# Fitting a nanobody to the loops of a peptidase C39-like domain

Exposed tryptophans and backbone-rich loops ask different things of a binder. The rings offer broad nonpolar surfaces to cover, while the peptide groups need hydrogen-bond partners once water is displaced. This site, on a peptidase C39-like domain-containing protein from Lactobacillus, presented both problems side by side.

Target sequence: MNGHKYYFAANSHMLKGVQKVGKSSYLLSKSGKLQTGLKKYGRCWYFGNKQGKLQTGLKKVKKSTYNYFSPKTFRKYFKNVNTKKAYYWVSKKSGKVTGIRLNAAPIGQRPLVTGCKIVAATMMINYAGKKINKYQAAAATPRSSNPKLGFIGNPYSWSGTWIAPSGLARLVQKYLGRYKIMTGASLSALKKQVFSGHPVVTWVSWVDNFPNHALLLTGYNKSRIYYNDPWTGKKSSMTSSTFWNHYARLTWLGGNHRALSY

Starting nanobody (VHH): EVQLVESGGGLVQAGGSLGLSCSASGLTVSNYFNGWYRQAPGKQREFVARIVSESITYYADTVKGRFTISRDNAKNTVYLQMNSLKPEDTAVYYCSSDNVDTGRYWGQGTLVTVSS

Here is the predicted structure of the unmutated complex.
Amino acid sequence: MNGHKYYFAANSHMLKGVQKVGKSSYLLSKSGKLQTGLKKYGRCWYFGNKQGKLQTGLKKVKKSTYNYFSPKTFRKYFKNVNTKKAYYWVSKKSGKVTGIRLNAAPIGQRPLVTGCKIVAATMMINYAGKKINKYQAAAATPRSSNPKLGFIGNPYSWSGTWIAPSGLARLVQKYLGRYKIMTGASLSALKKQVFSGHPVVTWVSWVDNFPNHALLLTGYNKSRIYYNDPWTGKKSSMTSSTFWNHYARLTWLGGNHRALSY
Amino acid sequence: EVQLVESGGGLVQAGGSLGLSCSASGLTVSNYFNGWYRQAPGKQREFVARIVSESITYYADTVKGRFTISRDNAKNTVYLQMNSLKPEDTAVYYCSSDNVDTGRYWGQGTLVTVSS
Repeated sequence: MNGHKYYFAANSHMLKGVQKVGKSSYLLSKSGKLQTGLKKYGRCWYFGNKQGKLQTGLKKVKKSTYNYFSPKTFRKYFKNVNTKKAYYWVSKKSGKVTGIRLNAAPIGQRPLVTGCKIVAATMMINYAGKKINKYQAAAATPRSSNPKLGFIGNPYSWSGTWIAPSGLARLVQKYLGRYKIMTGASLSALKKQVFSGHPVVTWVSWVDNFPNHALLLTGYNKSRIYYNDPWTGKKSSMTSSTFWNHYARLTWLGGNHRALSY
Repeated sequence: EVQLVESGGGLVQAGGSLGLSCSASGLTVSNYFNGWYRQAPGKQREFVARIVSESITYYADTVKGRFTISRDNAKNTVYLQMNSLKPEDTAVYYCSSDNVDTGRYWGQGTLVTVSS
């Protein structure tokens, strides 16, 4: 009435709380007013768009704050959330999402003894929804003495050495039709990419005693970086500072802020 | 410009030993993967050995236990010690240096002939 929208049941009772109207759900105040944005009703919090449609899943509610809203009840979570695609760390006190881990299946690189970048990309391509195995990925990866164009040597033998992000991007382009070279990315930029739902192939030095290795970055929380390691074939983690040292270290062999996503 | 210059090749009897050197200029060997490859007449160039650090080396199965790769960072030189040589080891031996920014460099090669 005074520029506010109100909804009434067919029996003329004013509707309150969470109400389904057509295909969408809405929050009405105790006085029956349509609510938008982040709003409390009872002991629970809800998030409506500009039209008042209640939102679900991961949502930006403030400049630097994300919350998670139940797909079934539209309620804000105050606990960690496990979904098919990702795990979210959620503050019990504030409901702030403080971390993510993408559910990318790990793949061991053997028998590709020098194929860690290829296999990290395989895991990323599979997470993006295109099912391939490491042998298909190796066959599709260009070979070149110029690492910006392809893999140097044979990834099945110790004659292999490595591939630069631009060379590996050709594999990603083949299967996903897009890629994102992230060389030069800060830790914050890597975290932002993962938070958007995209794992990141990262070049690292001196992980698993290799001066030149790759990890698939899958997640982070307040203190740790989560990744899949093609050498061990396992999911693992390290502190953010330890990861940064391996990723950012200026070495001609690996690391040096080299990264690839999509 | 980068140059890799092999030396120490020659004729040697089966069962003998030979040491190869690869002197580098225009690069610092400790900033590269350093390796040895060989090419026998009518065959493709094949991997022999690689050094990544003083404690990290790799060898082809056909040379394990007989060949040793090493380097002297002060002399900017990579070495291949070849023991218990066989006629099958006859080849032109090339050193290589690999860097992720510049790619792979090759030397000109040195001939090793193992006679029975």

Residues are numbered sequentially along each chain, not by an antibody scheme. All structures and binding effects here are model predictions and were not measured in experiments.

At the start, the nanobody's CDR1 lay against target Trp252, its framework and CDR2 met the loop around target Trp158, and its CDR3 formed a salt bridge from Asp101 to target Arg258. Each mutant was made from the running best, initially this design, and compared with it.

## 1. p.Asn99Asp

The mutation p.Asn99Asp ranked lower than the starting design. Asn99, in CDR3, had only grazed target Pro147, Trp162 and Trp252, and with aspartate the model could not place the nanobody reliably. A negative charge may have been unwelcome beside these largely nonpolar rings.

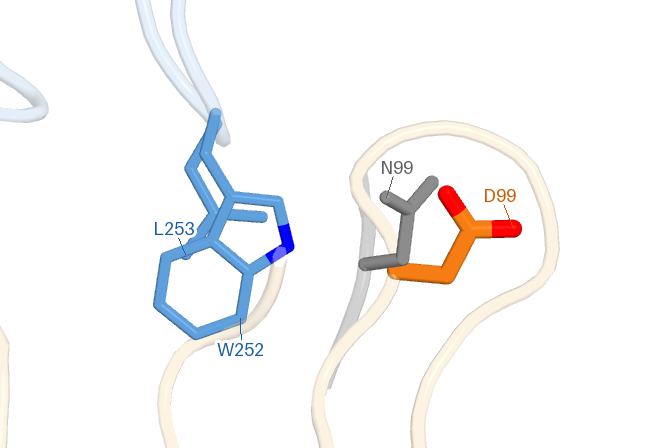
The p.Asn99Asp mutation near target Trp252 and Leu253, with the old side chain gray, the new one orange and target residues blue. Dashes in these pictures mark polar contacts in a single prediction; only those that persist from model to model count as bonds in the text.

## 2. p.Asn99Met

At the same position, p.Asn99Met underperformed in silico. Asparagine's light contacts gave way to an uncertain binding mode. Methionine is uncharged, so charge alone could not explain both results, and its length or lack of an amide may have mattered.

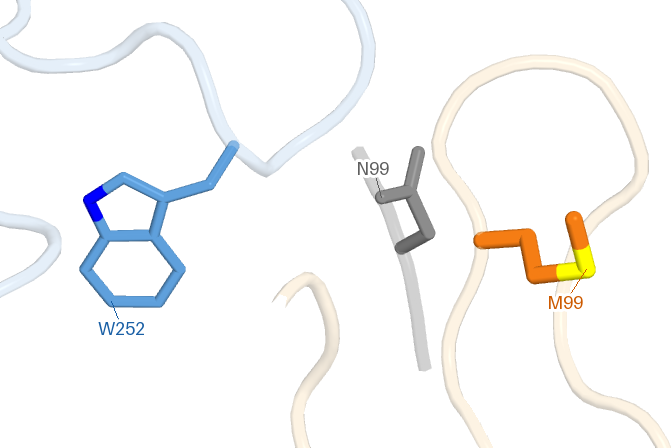
The p.Asn99Met mutation beside target Trp252.

## 3. p.Phe33Tyr

In CDR1, p.Phe33Tyr was predicted to improve binding. Phenylalanine had rested against target Thr161, Pro211, Asn212, Trp252 and Leu253. Tyrosine kept Thr161, Trp252 and Leu253, lost the other two and gained Trp162. A ring with a hydroxyl plausibly suited this partly polar surface, although no new hydrogen bond appeared at this stage. This mutant became the running best.

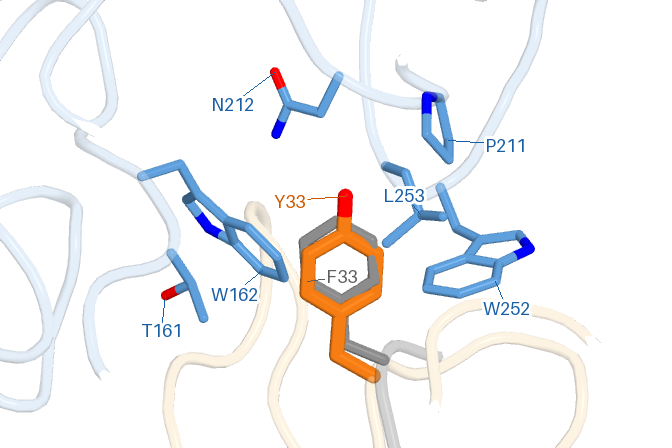
The p.Phe33Tyr mutation among target Thr161, Trp162, Pro211, Asn212, Trp252 and Leu253.

## 4. p.Asn99Lys

With p.Asn99Lys, the nanobody was expected to be a much weaker binder. Asn99 lay against target Trp252 in the running best, whereas the lysine mutant had no dependable orientation. Acidic, nonpolar and basic replacements had all lost ground, suggesting a preference for a small neutral amide.

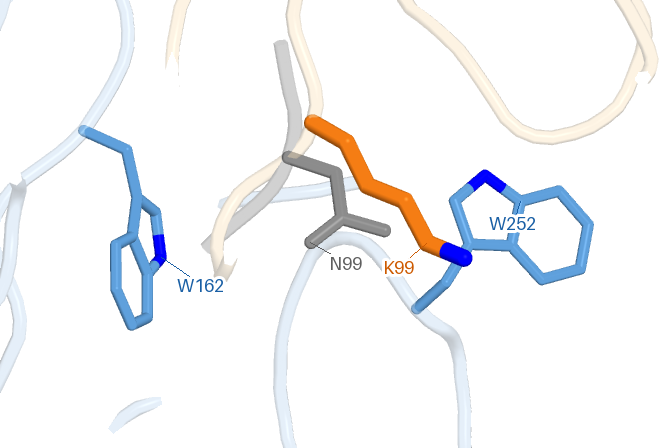
The p.Asn99Lys mutation near target Trp162 and Trp252.

## 5. p.Arg104Lys

The CDR3 mutation p.Arg104Lys ranked far lower. Arg104 had leaned on target Ile152, hydrogen-bonded to the backbone of Ser159 and made a backbone-to-backbone bond with Ser145. Lysine preserved the charge, yet no convincing complex emerged. Arginine's reach and flat array of hydrogen-bond donors probably counted beyond its charge.

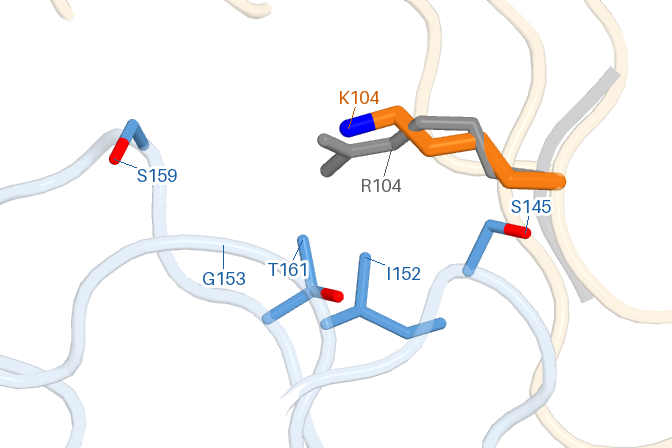
The p.Arg104Lys mutant, laid onto the earlier pose, with target Ser145, Ile152 and Ser159.

## 6. p.Arg50Leu

In CDR2, p.Arg50Leu was far inferior by the score. Arg50 had hydrogen-bonded to the backbone of target Trp158 and Gly160, and without it the docking became unreliable. Leucine's side chain cannot donate hydrogen bonds, so it would likely have left those backbone groups unpartnered.

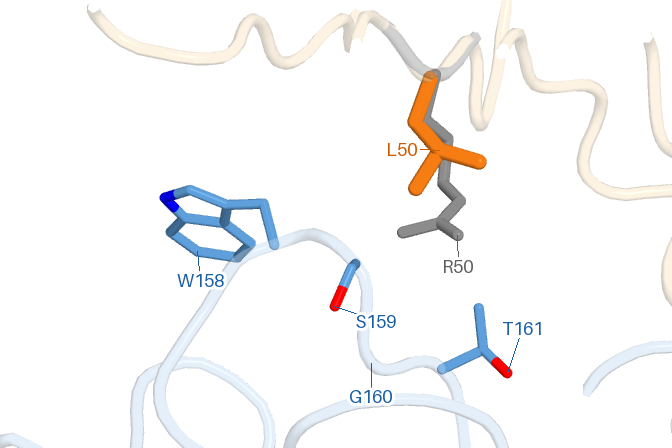
The p.Arg50Leu mutant, laid onto the earlier pose, beside target Trp158 through Thr161.

## 7. p.Tyr33Arg

The mutation p.Tyr33Arg was predicted to impair binding severely. Tyrosine had nestled among target Thr161, Trp162, Trp252 and Leu253, but arginine yielded no trustworthy arrangement. Since both phenylalanine and tyrosine had fitted, this spot appeared to prefer an aromatic ring to a flexible, charged chain.

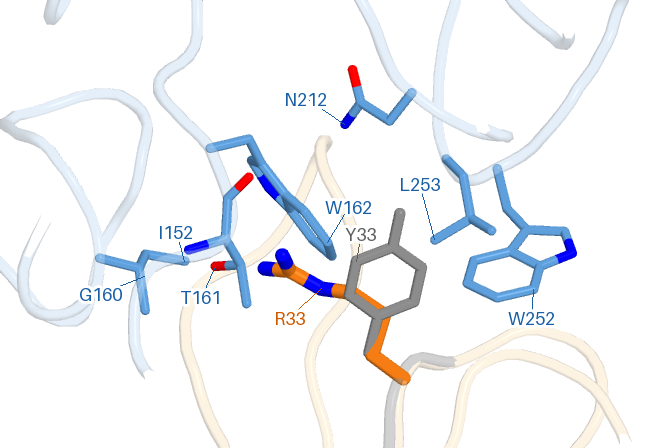
The p.Tyr33Arg mutant, laid onto the earlier pose, among target Thr161, Trp162, Trp252 and Leu253.

## 8. p.Arg104His

Back in CDR3, p.Arg104His underperformed badly in silico. The model no longer settled on a binding mode. Histidine can donate a hydrogen bond, but it was probably too short to lie along target Ile152 and reach the Ser159 backbone as arginine had.

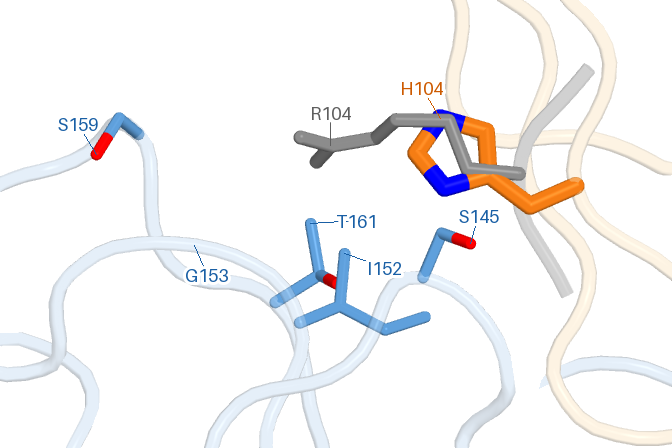
The p.Arg104His mutant, laid onto the earlier pose, near target Ser145, Ile152 and Ser159.

## 9. p.Asp98Met

The mutant carrying p.Asp98Met was expected to be a far weaker binder. Asp98, in CDR3, had hydrogen-bonded to target Thr161, and with methionine the interface was poorly defined. Trading a carboxylate, a strong acceptor, for a long nonpolar chain presumably removed a polar anchor.

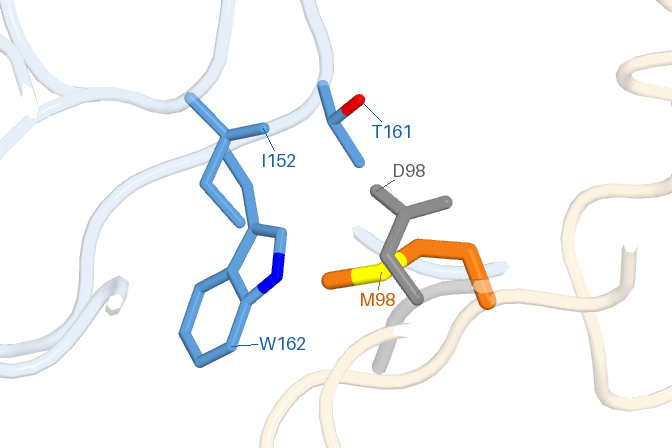
The p.Asp98Met mutation near target Ile152, Thr161 and Trp162.

## 10. p.Val100Met

The CDR3 mutation p.Val100Met outperformed the running best in silico by a wide margin. Valine had touched target Trp162, Leu253 and Arg258. Methionine kept Trp162 and Arg258 and exchanged Leu253 for Ala164, while the nanobody's Tyr33 lost contact with target Trp252. The longer, flexible side chain seemingly reached nonpolar surface that short, branched valine could not. Met100 was carried forward with Tyr33.

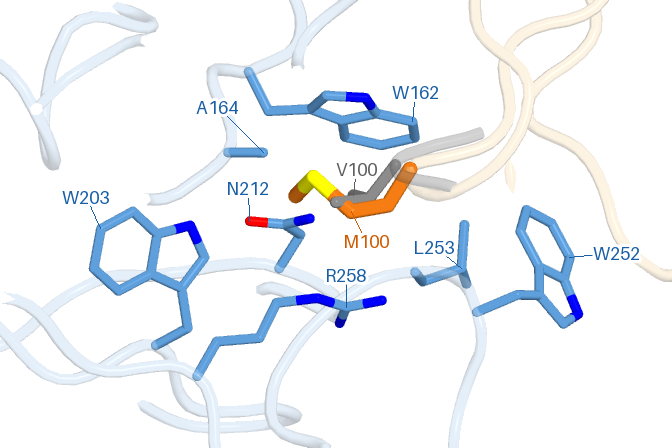
The p.Val100Met mutation among target Trp162, Ala164, Trp203, Leu253 and Arg258.

## 11. p.Tyr32Thr

In CDR1, p.Tyr32Thr was superior by the score. Tyrosine had only brushed target Trp252, and threonine just as lightly brushed Leu253. Elsewhere, the nanobody's Arg50 and Arg104 each gained a hydrogen bond to target Thr161. The benefit may therefore have been indirect, with a smaller side chain letting the nanobody seat differently. Thr32 joined the running best.

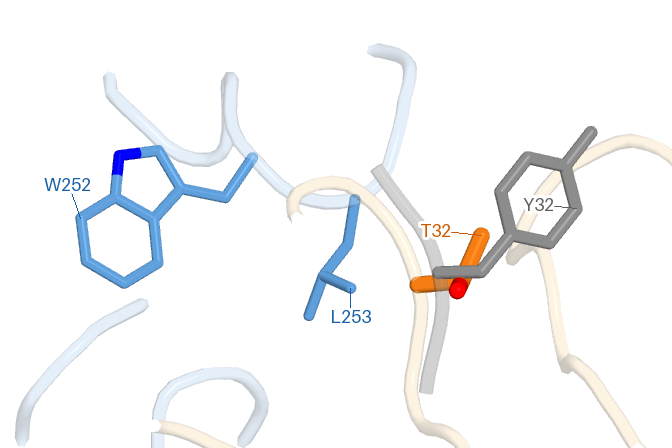
The p.Tyr32Thr mutation beside target Trp252 and Leu253.

## 12. p.Arg50Tyr

The mutation p.Arg50Tyr ranked much lower. Arg50 had by now bonded to target Thr161 as well as the Trp158 and Gly160 backbone, and the tyrosine mutant could not be positioned with any certainty. Its hydroxyl is a donor, but the bulky, rigid ring may have held it in the wrong place.

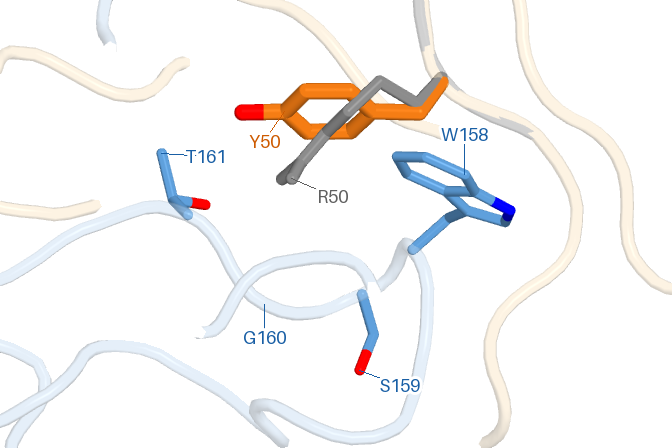
The p.Arg50Tyr mutant, laid onto the earlier pose, beside target Trp158 through Thr161.

## 13. p.Arg50Asn

With p.Arg50Asn, the nanobody ranked about level with the running best. Asparagine kept the bond to the target's Trp158 backbone but not those to Gly160 and Thr161. The nanobody's Tyr33 also lost its contact with target Pro211 and its bond to the Asn212 backbone, both acquired since its introduction, and Arg104 lost its bond to target Thr161.

These losses did not explain the tie. Set against leucine and tyrosine, however, asparagine suggested that a well-placed donor mattered more than positive charge. Arg50 was retained.

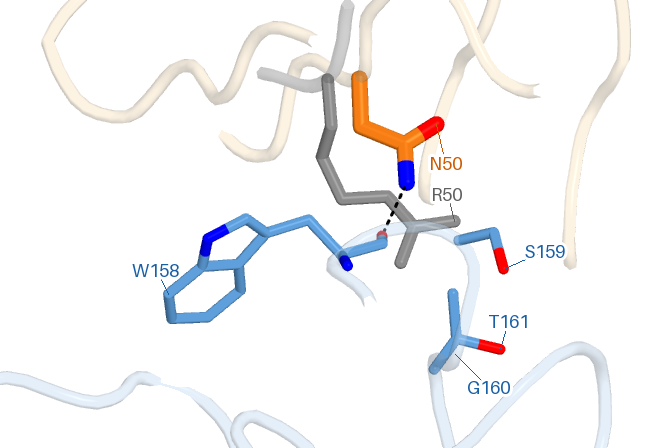
The p.Arg50Asn mutation beside target Trp158, Ser159, Gly160 and Thr161.

## 14. p.Gly103Ser

In CDR3, p.Gly103Ser was predicted to impair binding greatly. Gly103 had skimmed target Ser145, Pro147 and Ile152, and serine left the placement in doubt. Such faint contacts said little about the cause. Even a small side chain may have crowded the target, or the loop may have needed a backbone shape that glycine adopts most easily.

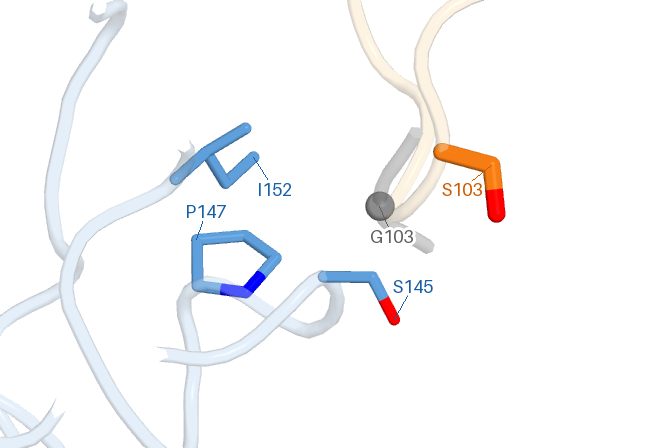
The p.Gly103Ser mutation near target Ser145, Pro147 and Ile152.

## 15. p.Arg104His

Made on the current running best, p.Arg104His was again far inferior by the score. Arginine had added target Thr161 to its contacts with Ser145, Ile152 and Ser159, while histidine once more gave no credible complex. Met100 and Thr32 evidently did not compensate for losing the long guanidinium side chain.

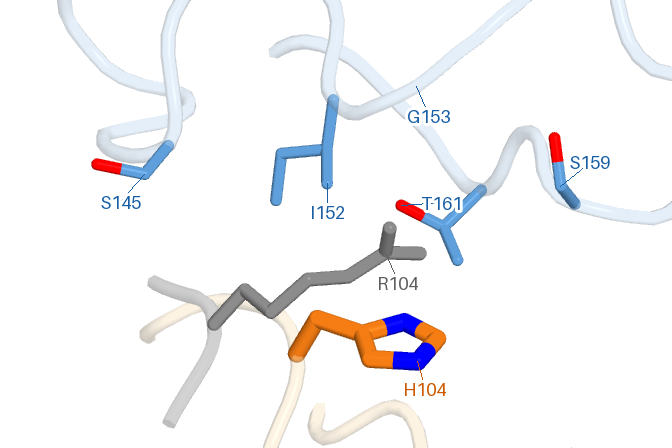
The p.Arg104His mutation near target Ser145, Ile152, Ser159 and Thr161.

## 16. p.Asp98Gly

The mutation p.Asp98Gly underperformed heavily in silico. Asp98 had hydrogen-bonded to target Thr161 and pressed against both it and Trp162, and with glycine the binding geometry was unresolved. Removing the side chain hurt, as had substituting methionine, which pointed to the shared loss of the carboxylate.

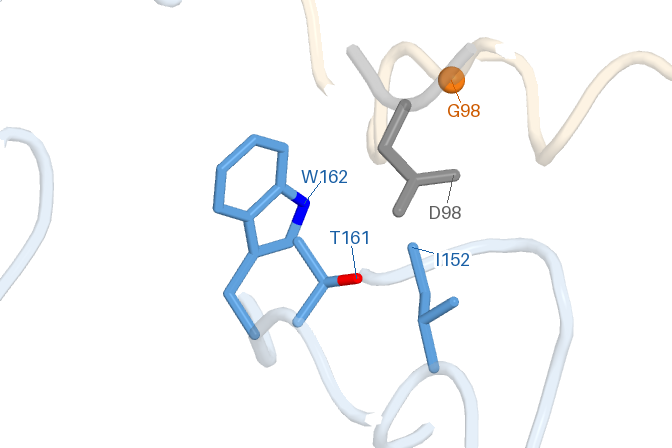
The p.Asp98Gly mutant, laid onto the earlier pose, near target Ile152, Thr161 and Trp162.

## What this target wants from a binder

The overall best was p.Tyr32Thr/p.Phe33Tyr/p.Val100Met. It ranked far higher than the starting design, and its interface was predicted with confidence.

Final nanobody: EVQLVESGGGLVQAGGSLGLSCSASGLTVSNTYNGWYRQAPGKQREFVARIVSESITYYADTVKGRFTISRDNAKNTVYLQMNSLKPEDTAVYYCSSDNMDTGRYWGQGTLVTVSS

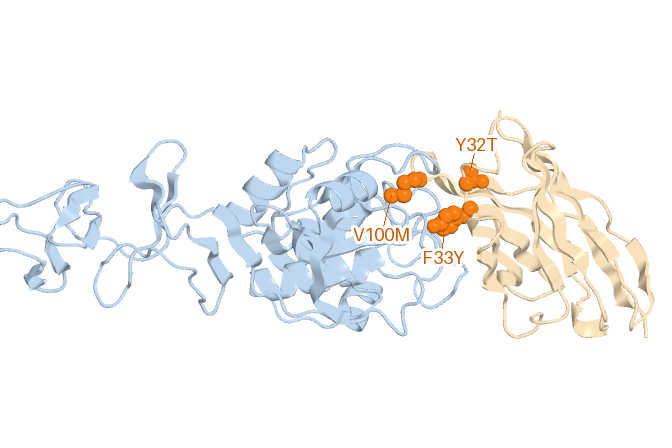
The whole final complex, with the target pale blue, the nanobody pale orange and the side chains that differ from the start as orange spheres.

The predictions favored a polar network around the target's Ser159, Gly160 and Thr161. The nanobody supplied it through Arg104, Asp98 and a donor at position 50, where arginine and asparagine performed similarly.

Beside that network, they favored nonpolar cover for target Trp162. Nanobody Tyr33 provided this while also touching target Pro211 and Leu253 and bonding to the Asn212 backbone. Flexible Met100 extended the cover to target Ala164 and, in the final model, Trp203. At the margins, they preferred small nanobody residues: Thr32, Asn99 and Gly103.

Other contacts persisted but were never tested by mutation. These included nanobody Tyr37, Phe47 and Tyr58 around target Trp158 and Ser159, Val52 on target Pro211, Ile56 on target Trp206, and the salt bridge from Asp101 to target Arg258.

The models argued against arginine at nanobody position 33, leucine or tyrosine at 50, loss of the carboxylate at 98, and charged or long side chains at 99. They also disfavored seemingly mild changes: serine at 103, and lysine or histidine at 104.